Side-chain replacements in a nanobody against a Paracoccus Barstar family protein

The nanobody covered a mostly helical surface of the target, a Barstar family protein from Paracoccus, where aromatic and aliphatic side chains lie among acidic ones. All structures were computed, and every statement about binding is a prediction drawn from a modelled interface, not a measurement.

Target sequence: MTNSLVTIDGDAIPSWQAFHDTFSTKLGFPDFYGRNMDAWIDCMSSLGDADGGLTSVHLAPGEVLTIRVTDQKALQDRHPDIWAGLVDGAAFVNWRAIESGNRALIALAYHD

Starting nanobody sequence: EVQLVESGGGLVQAGGSLRLSCVASGIIVERYPMAWYRQPPGNERDWVATIFRSLLLYADSVKGRFTVSRDNAKNTLYLQMNSLEPEDTATYYCWDERSKIWGQGTLVTVSS

Residues are numbered sequentially along each chain, without an antibody numbering scheme. In the starting model, CDR1 residues Y32 and P33 and CDR3 residue R98 lay against the target's W95. CDR2 residues T50, F52, L55 and L57 gathered around the target's F92, while its R53 and S54 engaged the target's D88. Each variant was made from, and compared with, the best design at that point, called the parent.

The replacement E97T in CDR3 was predicted to weaken binding. The glutamate had only grazed the target's W95, whereas threonine formed a hydrogen bond to it. The contacts do not explain the decline, but they show that an added hydrogen bond need not improve a design. The starting sequence remained the parent.

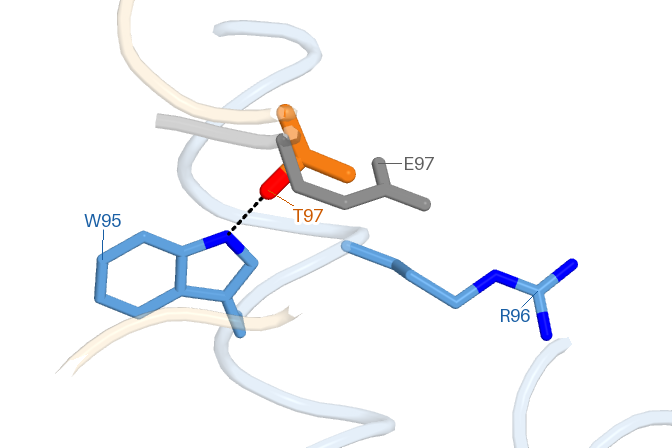
E97T beside target W95 and R96, with the old side chain in gray, the new one in orange and target residues in blue. Here and below, any dashes link polar atoms that lie close in one sampled model; the text follows the consensus of the predictions, so the two can differ.

With Y32Q in CDR1, predicted affinity was essentially unchanged. Tyrosine had packed against the target's W95, but glutamine made no lasting contact, and the binder's T50 also lost its packing on target F92. The aromatic contact at position 32 therefore appeared dispensable. The replacement was not adopted.

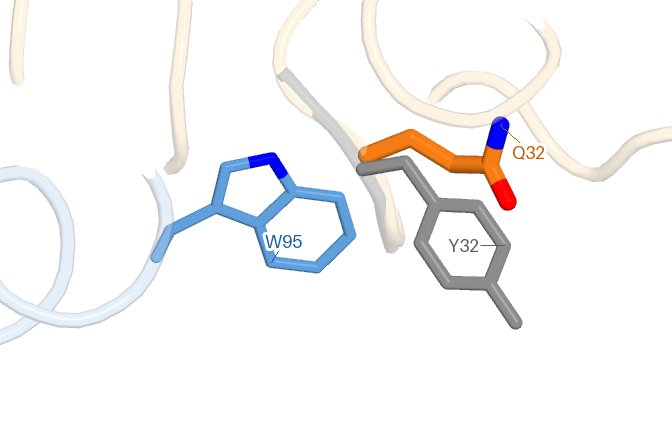
Y32Q beside target W95.

Y32N and M34L, both in CDR1, together underperformed in silico. Asparagine gave up the tyrosine's packing on target W95, and position 34 had no stable target contact as methionine or leucine. The binder's T50 again left target F92, while its E97 now packed on target W95. Because Y32Q had tolerated the same losses, they hardly account for the result, and neither replacement could be singled out.

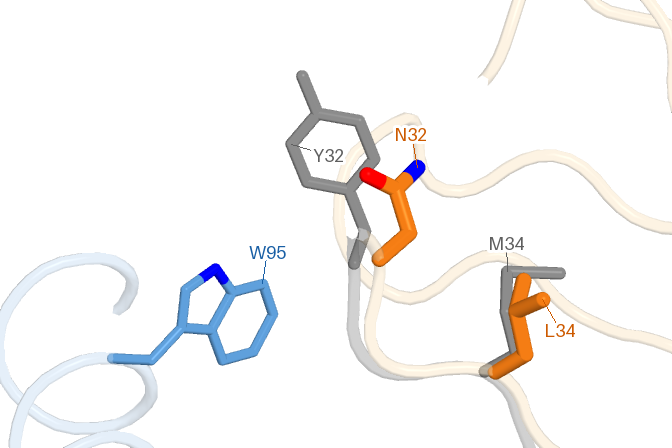
Y32N and M34L, shown with target W95.

The modelled interaction became much weaker with F52L in CDR2. Phenylalanine had packed against the target's A91 and F92, and with leucine the complex could not be modelled reliably. Leucine is also hydrophobic but is smaller and lacks a flat ring, which suggested that this patch needed a particular shape as well as a nonpolar partner.

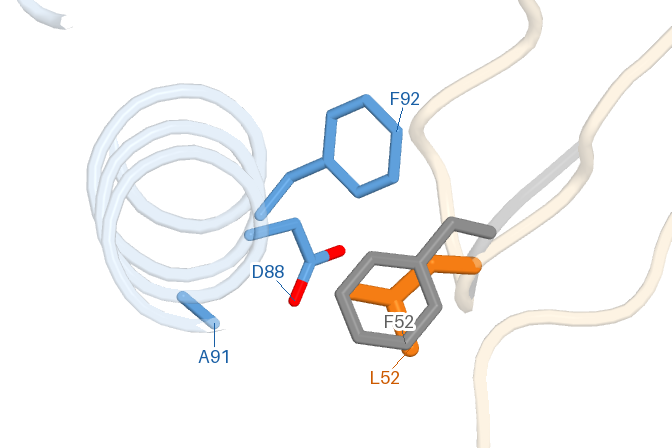
F52L with target D88, A91 and F92.

Predicted affinity decreased with R53G in CDR2. Arginine had both packed against the target's D88 and formed a salt bridge with it, whereas glycine scarcely reached that residue. The lost charge pair was a plausible cause, although glycine also removes bulk and can loosen a loop.

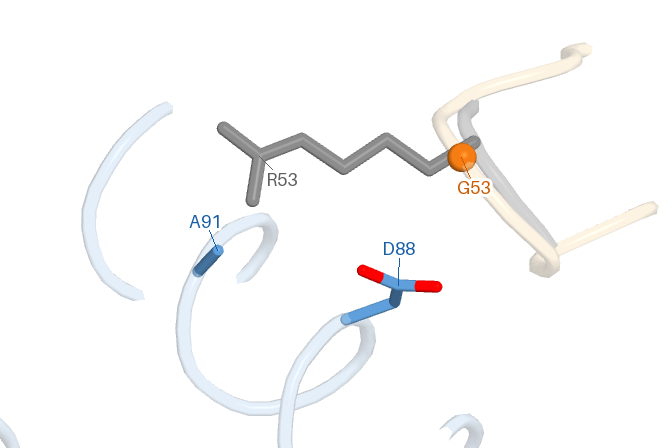
R53G with target D88 and A91.

Combining S54T in CDR2 with S99N in CDR3 left predicted binding about the same. Threonine preserved the serine's backbone and side-chain hydrogen bonding to the target's D88 and, with its extra methyl group, added packing on target A84. The binder's position 99 made no lasting target contact in either form. The added packing brought no evident net gain, and the pair was not kept.

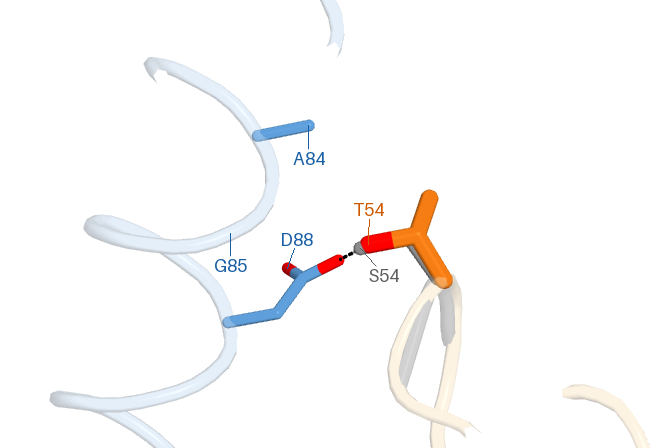
S54T with target A84, G85 and D88.

R53V in CDR2 was predicted to bind worse than the parent. Valine still packed against the target's D88 but could not form the salt bridge, and new packing of the binder's E97 on target W95 did not make up the difference. Taken with R53G, this suggested that a long, positively charged side chain suited this acidic spot better than packing alone.

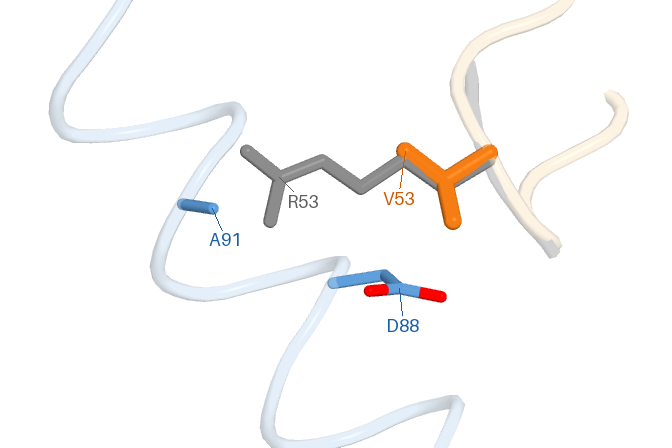
R53V with target D88 and A91.

The replacement E97D in CDR3 was predicted to strengthen binding. Where glutamate had barely reached the target's W95, aspartate both packed against it and formed a hydrogen bond. Threonine had also made a hydrogen bond here without benefit, so the gain probably depended on the particular fit of a carboxylate held one carbon closer to the backbone. This variant became the parent.

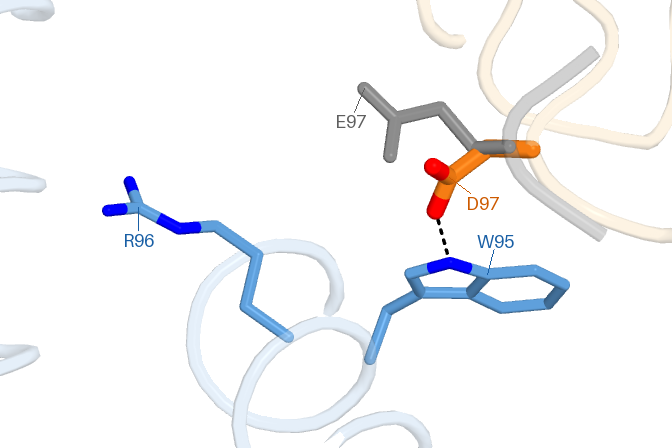
E97D beside target W95 and R96.

On the new parent, Y32R in CDR1 lowered predicted affinity. Arginine packed on the target's W95, as tyrosine had, but the binder's D97 lost its own packing there, and a salt bridge that the parent made between binder K100 and target E99 disappeared. Since glutamine had been tolerated earlier, the cost may have come from arginine disturbing CDR3 more than from removal of the tyrosine.

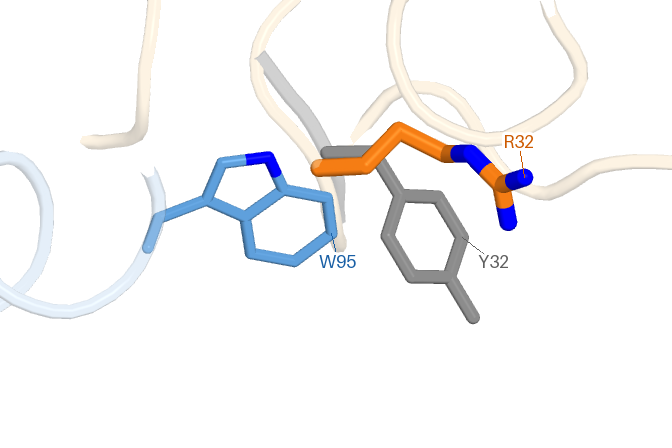
Y32R beside target W95.

D97W in CDR3 was predicted to weaken binding sharply. The aspartate's hydrogen bond and packing with target W95 were lost, and tryptophan lay against the target's F92 and R96 instead. A large ring evidently found other surface to cover, but this seemed a poor exchange for the close polar fit of aspartate.

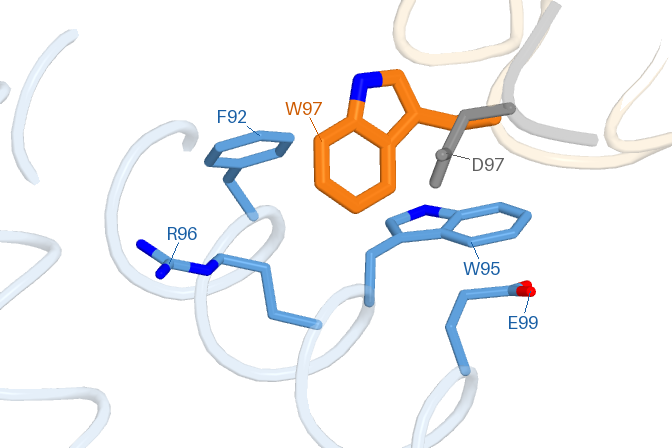
D97W with target F92, W95, R96 and E99.

The modelled interaction got weaker when S54A in CDR2 was paired with R98F in CDR3. In this parent, serine hydrogen-bonded to the backbone of target A84 as well as to target D88, and alanine retained only the bond from its own backbone to D88. Phenylalanine packed on target W95, as arginine had. The missing hydroxyl was the more visible change, but the loss of charge at binder position 98 could also have contributed.

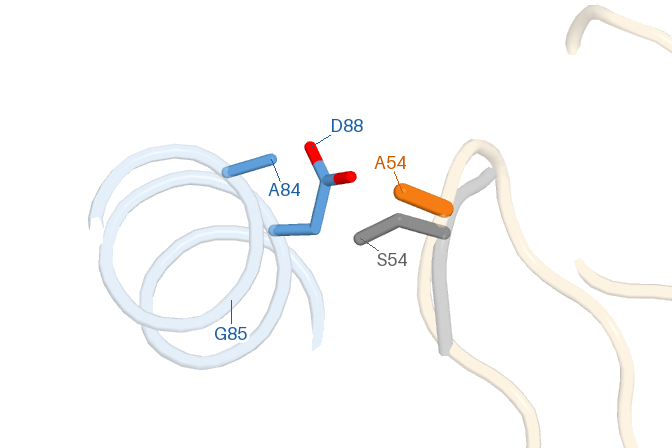
S54A with target A84, G85 and D88.

A variant carrying F52K and Y58K, both in CDR2, underperformed in silico by a wide margin. In the parent, F52 packed on the target's A91 and F92, and Y58 just brushed target D38. The variant gave no dependable binding geometry. A charged lysine would be ill suited to the nonpolar patch under position 52, in keeping with the F52L result, although the two replacements were not separated.

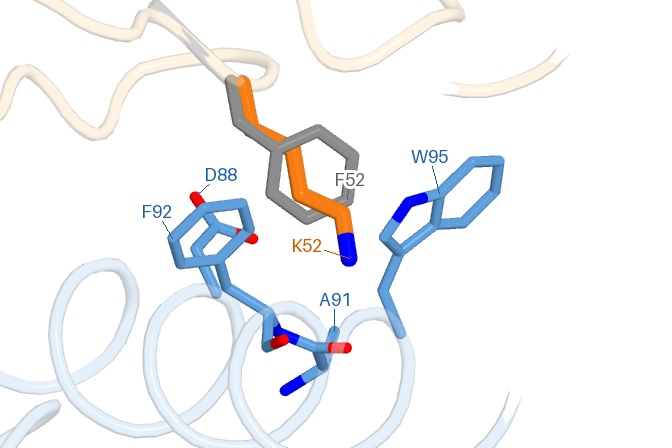
F52K, with the variant laid onto the parent's pose, near target D88, A91, F92 and W95.

Predicted affinity fell steeply with S54V in CDR2 and D97A in CDR3. Valine packed on the target's A84 and D88 and kept the backbone hydrogen bond to D88, but lacked the bonds made by the serine hydroxyl. Alanine still packed on target W95 without hydrogen-bonding to it. Both sites thus kept contact while losing a polar group, and either or both could have been responsible.

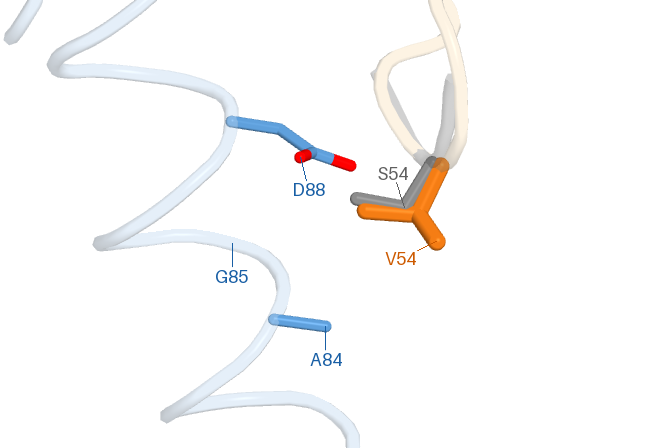
S54V with target A84, G85 and D88.

The adjacent CDR2 replacements S54Y and L55F were predicted to bind far worse. Serine had hydrogen-bonded to the target's A84 and D88, and leucine had nestled among target M37, D88, G89 and F92. No convincing complex was obtained for the variant. Two aromatic rings may have been too bulky where the loop approached the target helix so closely, though their separate effects were unknown.

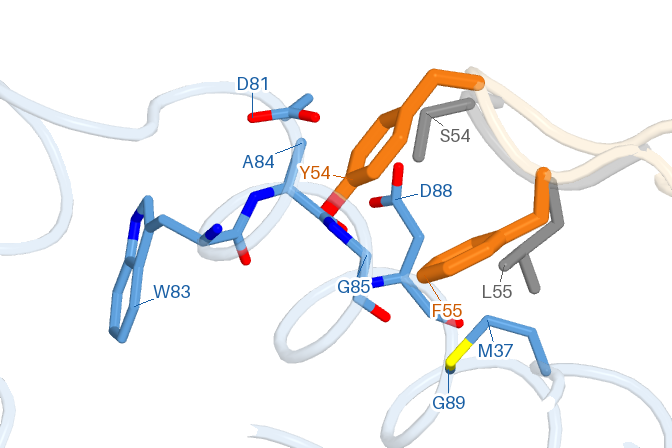
S54Y and L55F, with the variant laid onto the parent's pose, near target M37, A84, G85, D88 and G89.

S54T and Y58G, both in CDR2, together outperformed the parent in silico. Threonine kept the hydrogen bonding to target D88 and packed on target A84, in place of the serine's bond to the A84 backbone. At position 58, a marginal tyrosine contact with target D38 gave way to a hydrogen bond from the glycine backbone, perhaps because glycine let the chain settle closer. S54T had made little difference in an earlier pairing, which hinted at a role for Y58G, but that replacement was never tested alone. Both were carried forward in the new parent.

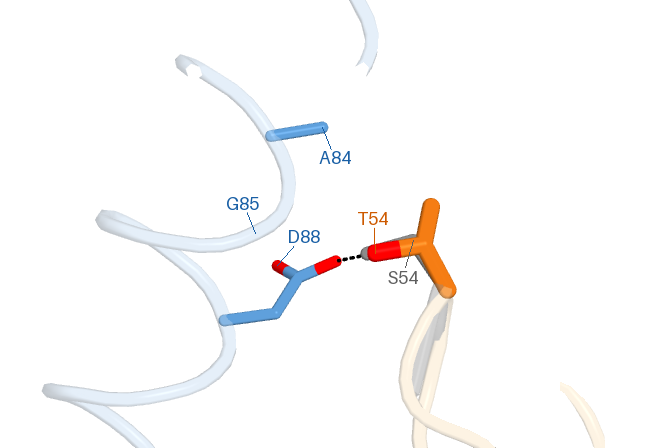
S54T beside target A84, G85 and D88.

When D97W was made in CDR3 of this parent, the modelled interaction again became far weaker. As before, tryptophan packed on the target's F92 and R96 and gave up the aspartate's hydrogen bond and packing with target W95. The changes in CDR2 had not made this position any more tolerant of a large ring.

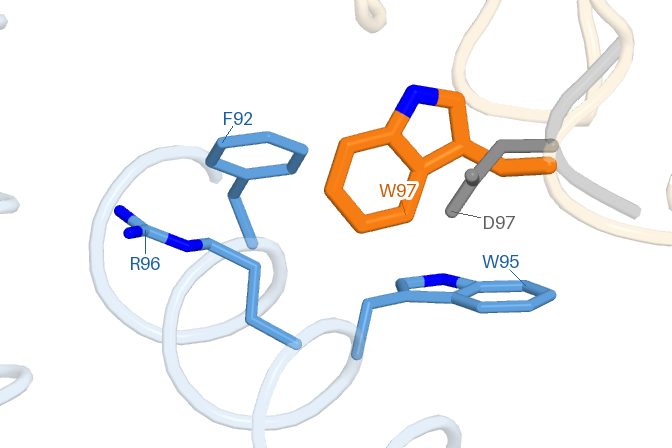
D97W with target F92, W95 and R96.

F52W with L55V, both in CDR2, caused a large decrease in predicted affinity. Tryptophan kept the phenylalanine's contacts with target A91 and F92 and also reached D88. Valine held on to target D88 and F92 and touched I41, but lost the leucine's contacts with M37 and G89. Elsewhere, binder L57 came away from target M37 and I41, the bond from binder G58 to target D38 was lost, and binder D97 sat near the like-charged target E99. Enlarging one side chain while shrinking the other appeared to have shifted the whole fit.

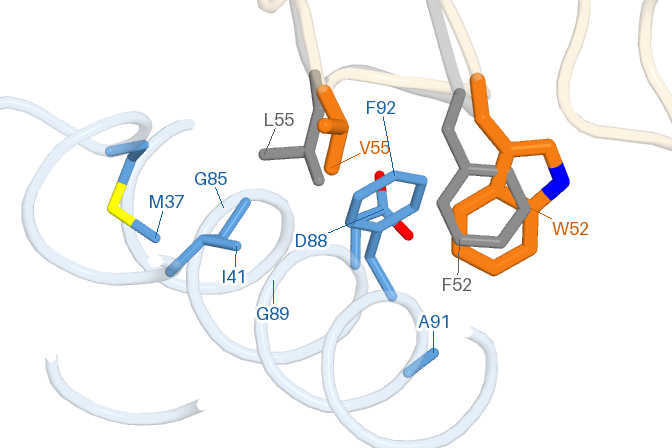
F52W and L55V with target M37, I41, D88, G89, A91 and F92.

D97T in CDR3 was predicted to weaken binding substantially. Aspartate had packed on and hydrogen-bonded to the target's W95, whereas threonine only skimmed target W95 and E99. The hydrogen bond that threonine had formed in the starting background was absent here. It underperformed in both settings, so a small polar side chain was apparently not enough to stand in for aspartate.

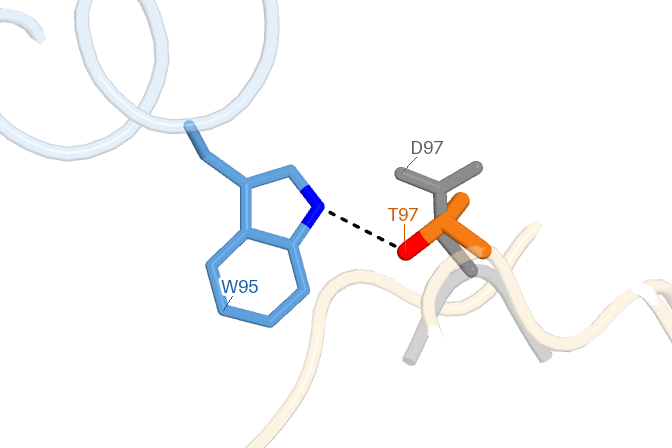
D97T beside target W95.

The CDR3 pair R98K and K100S strongly underperformed in silico. Lysine at position 98 packed on the target's W95, as arginine had, while serine at position 100 lost the salt bridge to target E99 and made no stable contact. The broken charge pair was one likely cause. Lysine also lacks the flat guanidinium group with which arginine can lie against a tryptophan ring, so neither replacement could be assigned the whole effect.

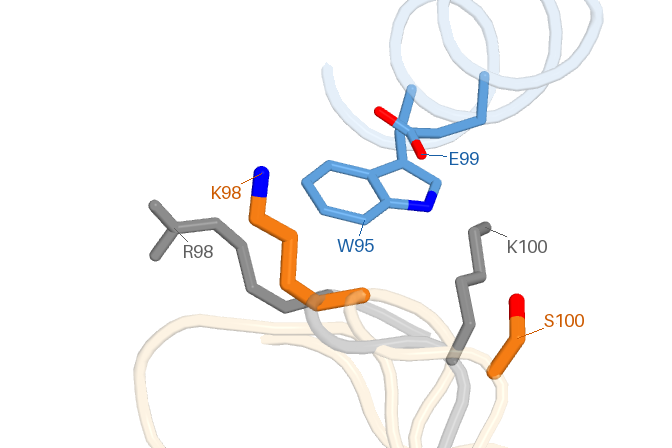
R98K and K100S with target W95 and E99.

The best design overall carried S54T, Y58G and E97D. It was predicted to bind far better than the starting nanobody, and its interface was modelled with confidence.

Final nanobody sequence: EVQLVESGGGLVQAGGSLRLSCVASGIIVERYPMAWYRQPPGNERDWVATIFRTLLLGADSVKGRFTVSRDNAKNTLYLQMNSLEPEDTATYYCWDDRSKIWGQGTLVTVSS

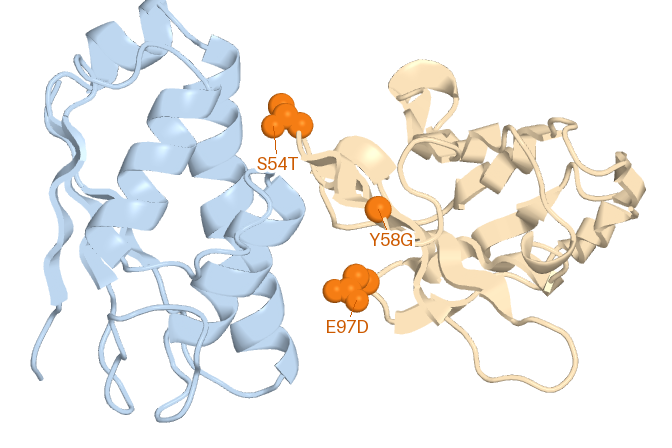
The whole final complex, with the target in pale blue, the binder in pale orange and side chains that differ from the start as orange spheres.

Against this target, the predictions favored a closely fitted nonpolar center bordered by specific polar contacts. The center comprised binder F52 on target A91 and F92, binder L55 and L57 across target M37, I41, G89 and F92, and binder P33 and T50 alongside. Phenylalanine at 52 and leucine at 55 were best left in place, as every variant that changed either fared much worse in silico.

Around the center, target D88 was best served by arginine at binder position 53 and a small hydroxyl side chain, serine or threonine, at 54. Target W95 favored aspartate at binder position 97, with R98 packed nearby, while the tyrosine at 32 could give way to glutamine but not to arginine without predicted cost. In the best model, target D38 met the backbone of binder G58 and the framework lysine K63, and target E99 paired with binder K100. The predictions argued against bulky rings at binder positions 54, 55 and 97, and against giving up the charges and hydroxyl that faced the target's acidic residues, even where a replacement preserved the packing.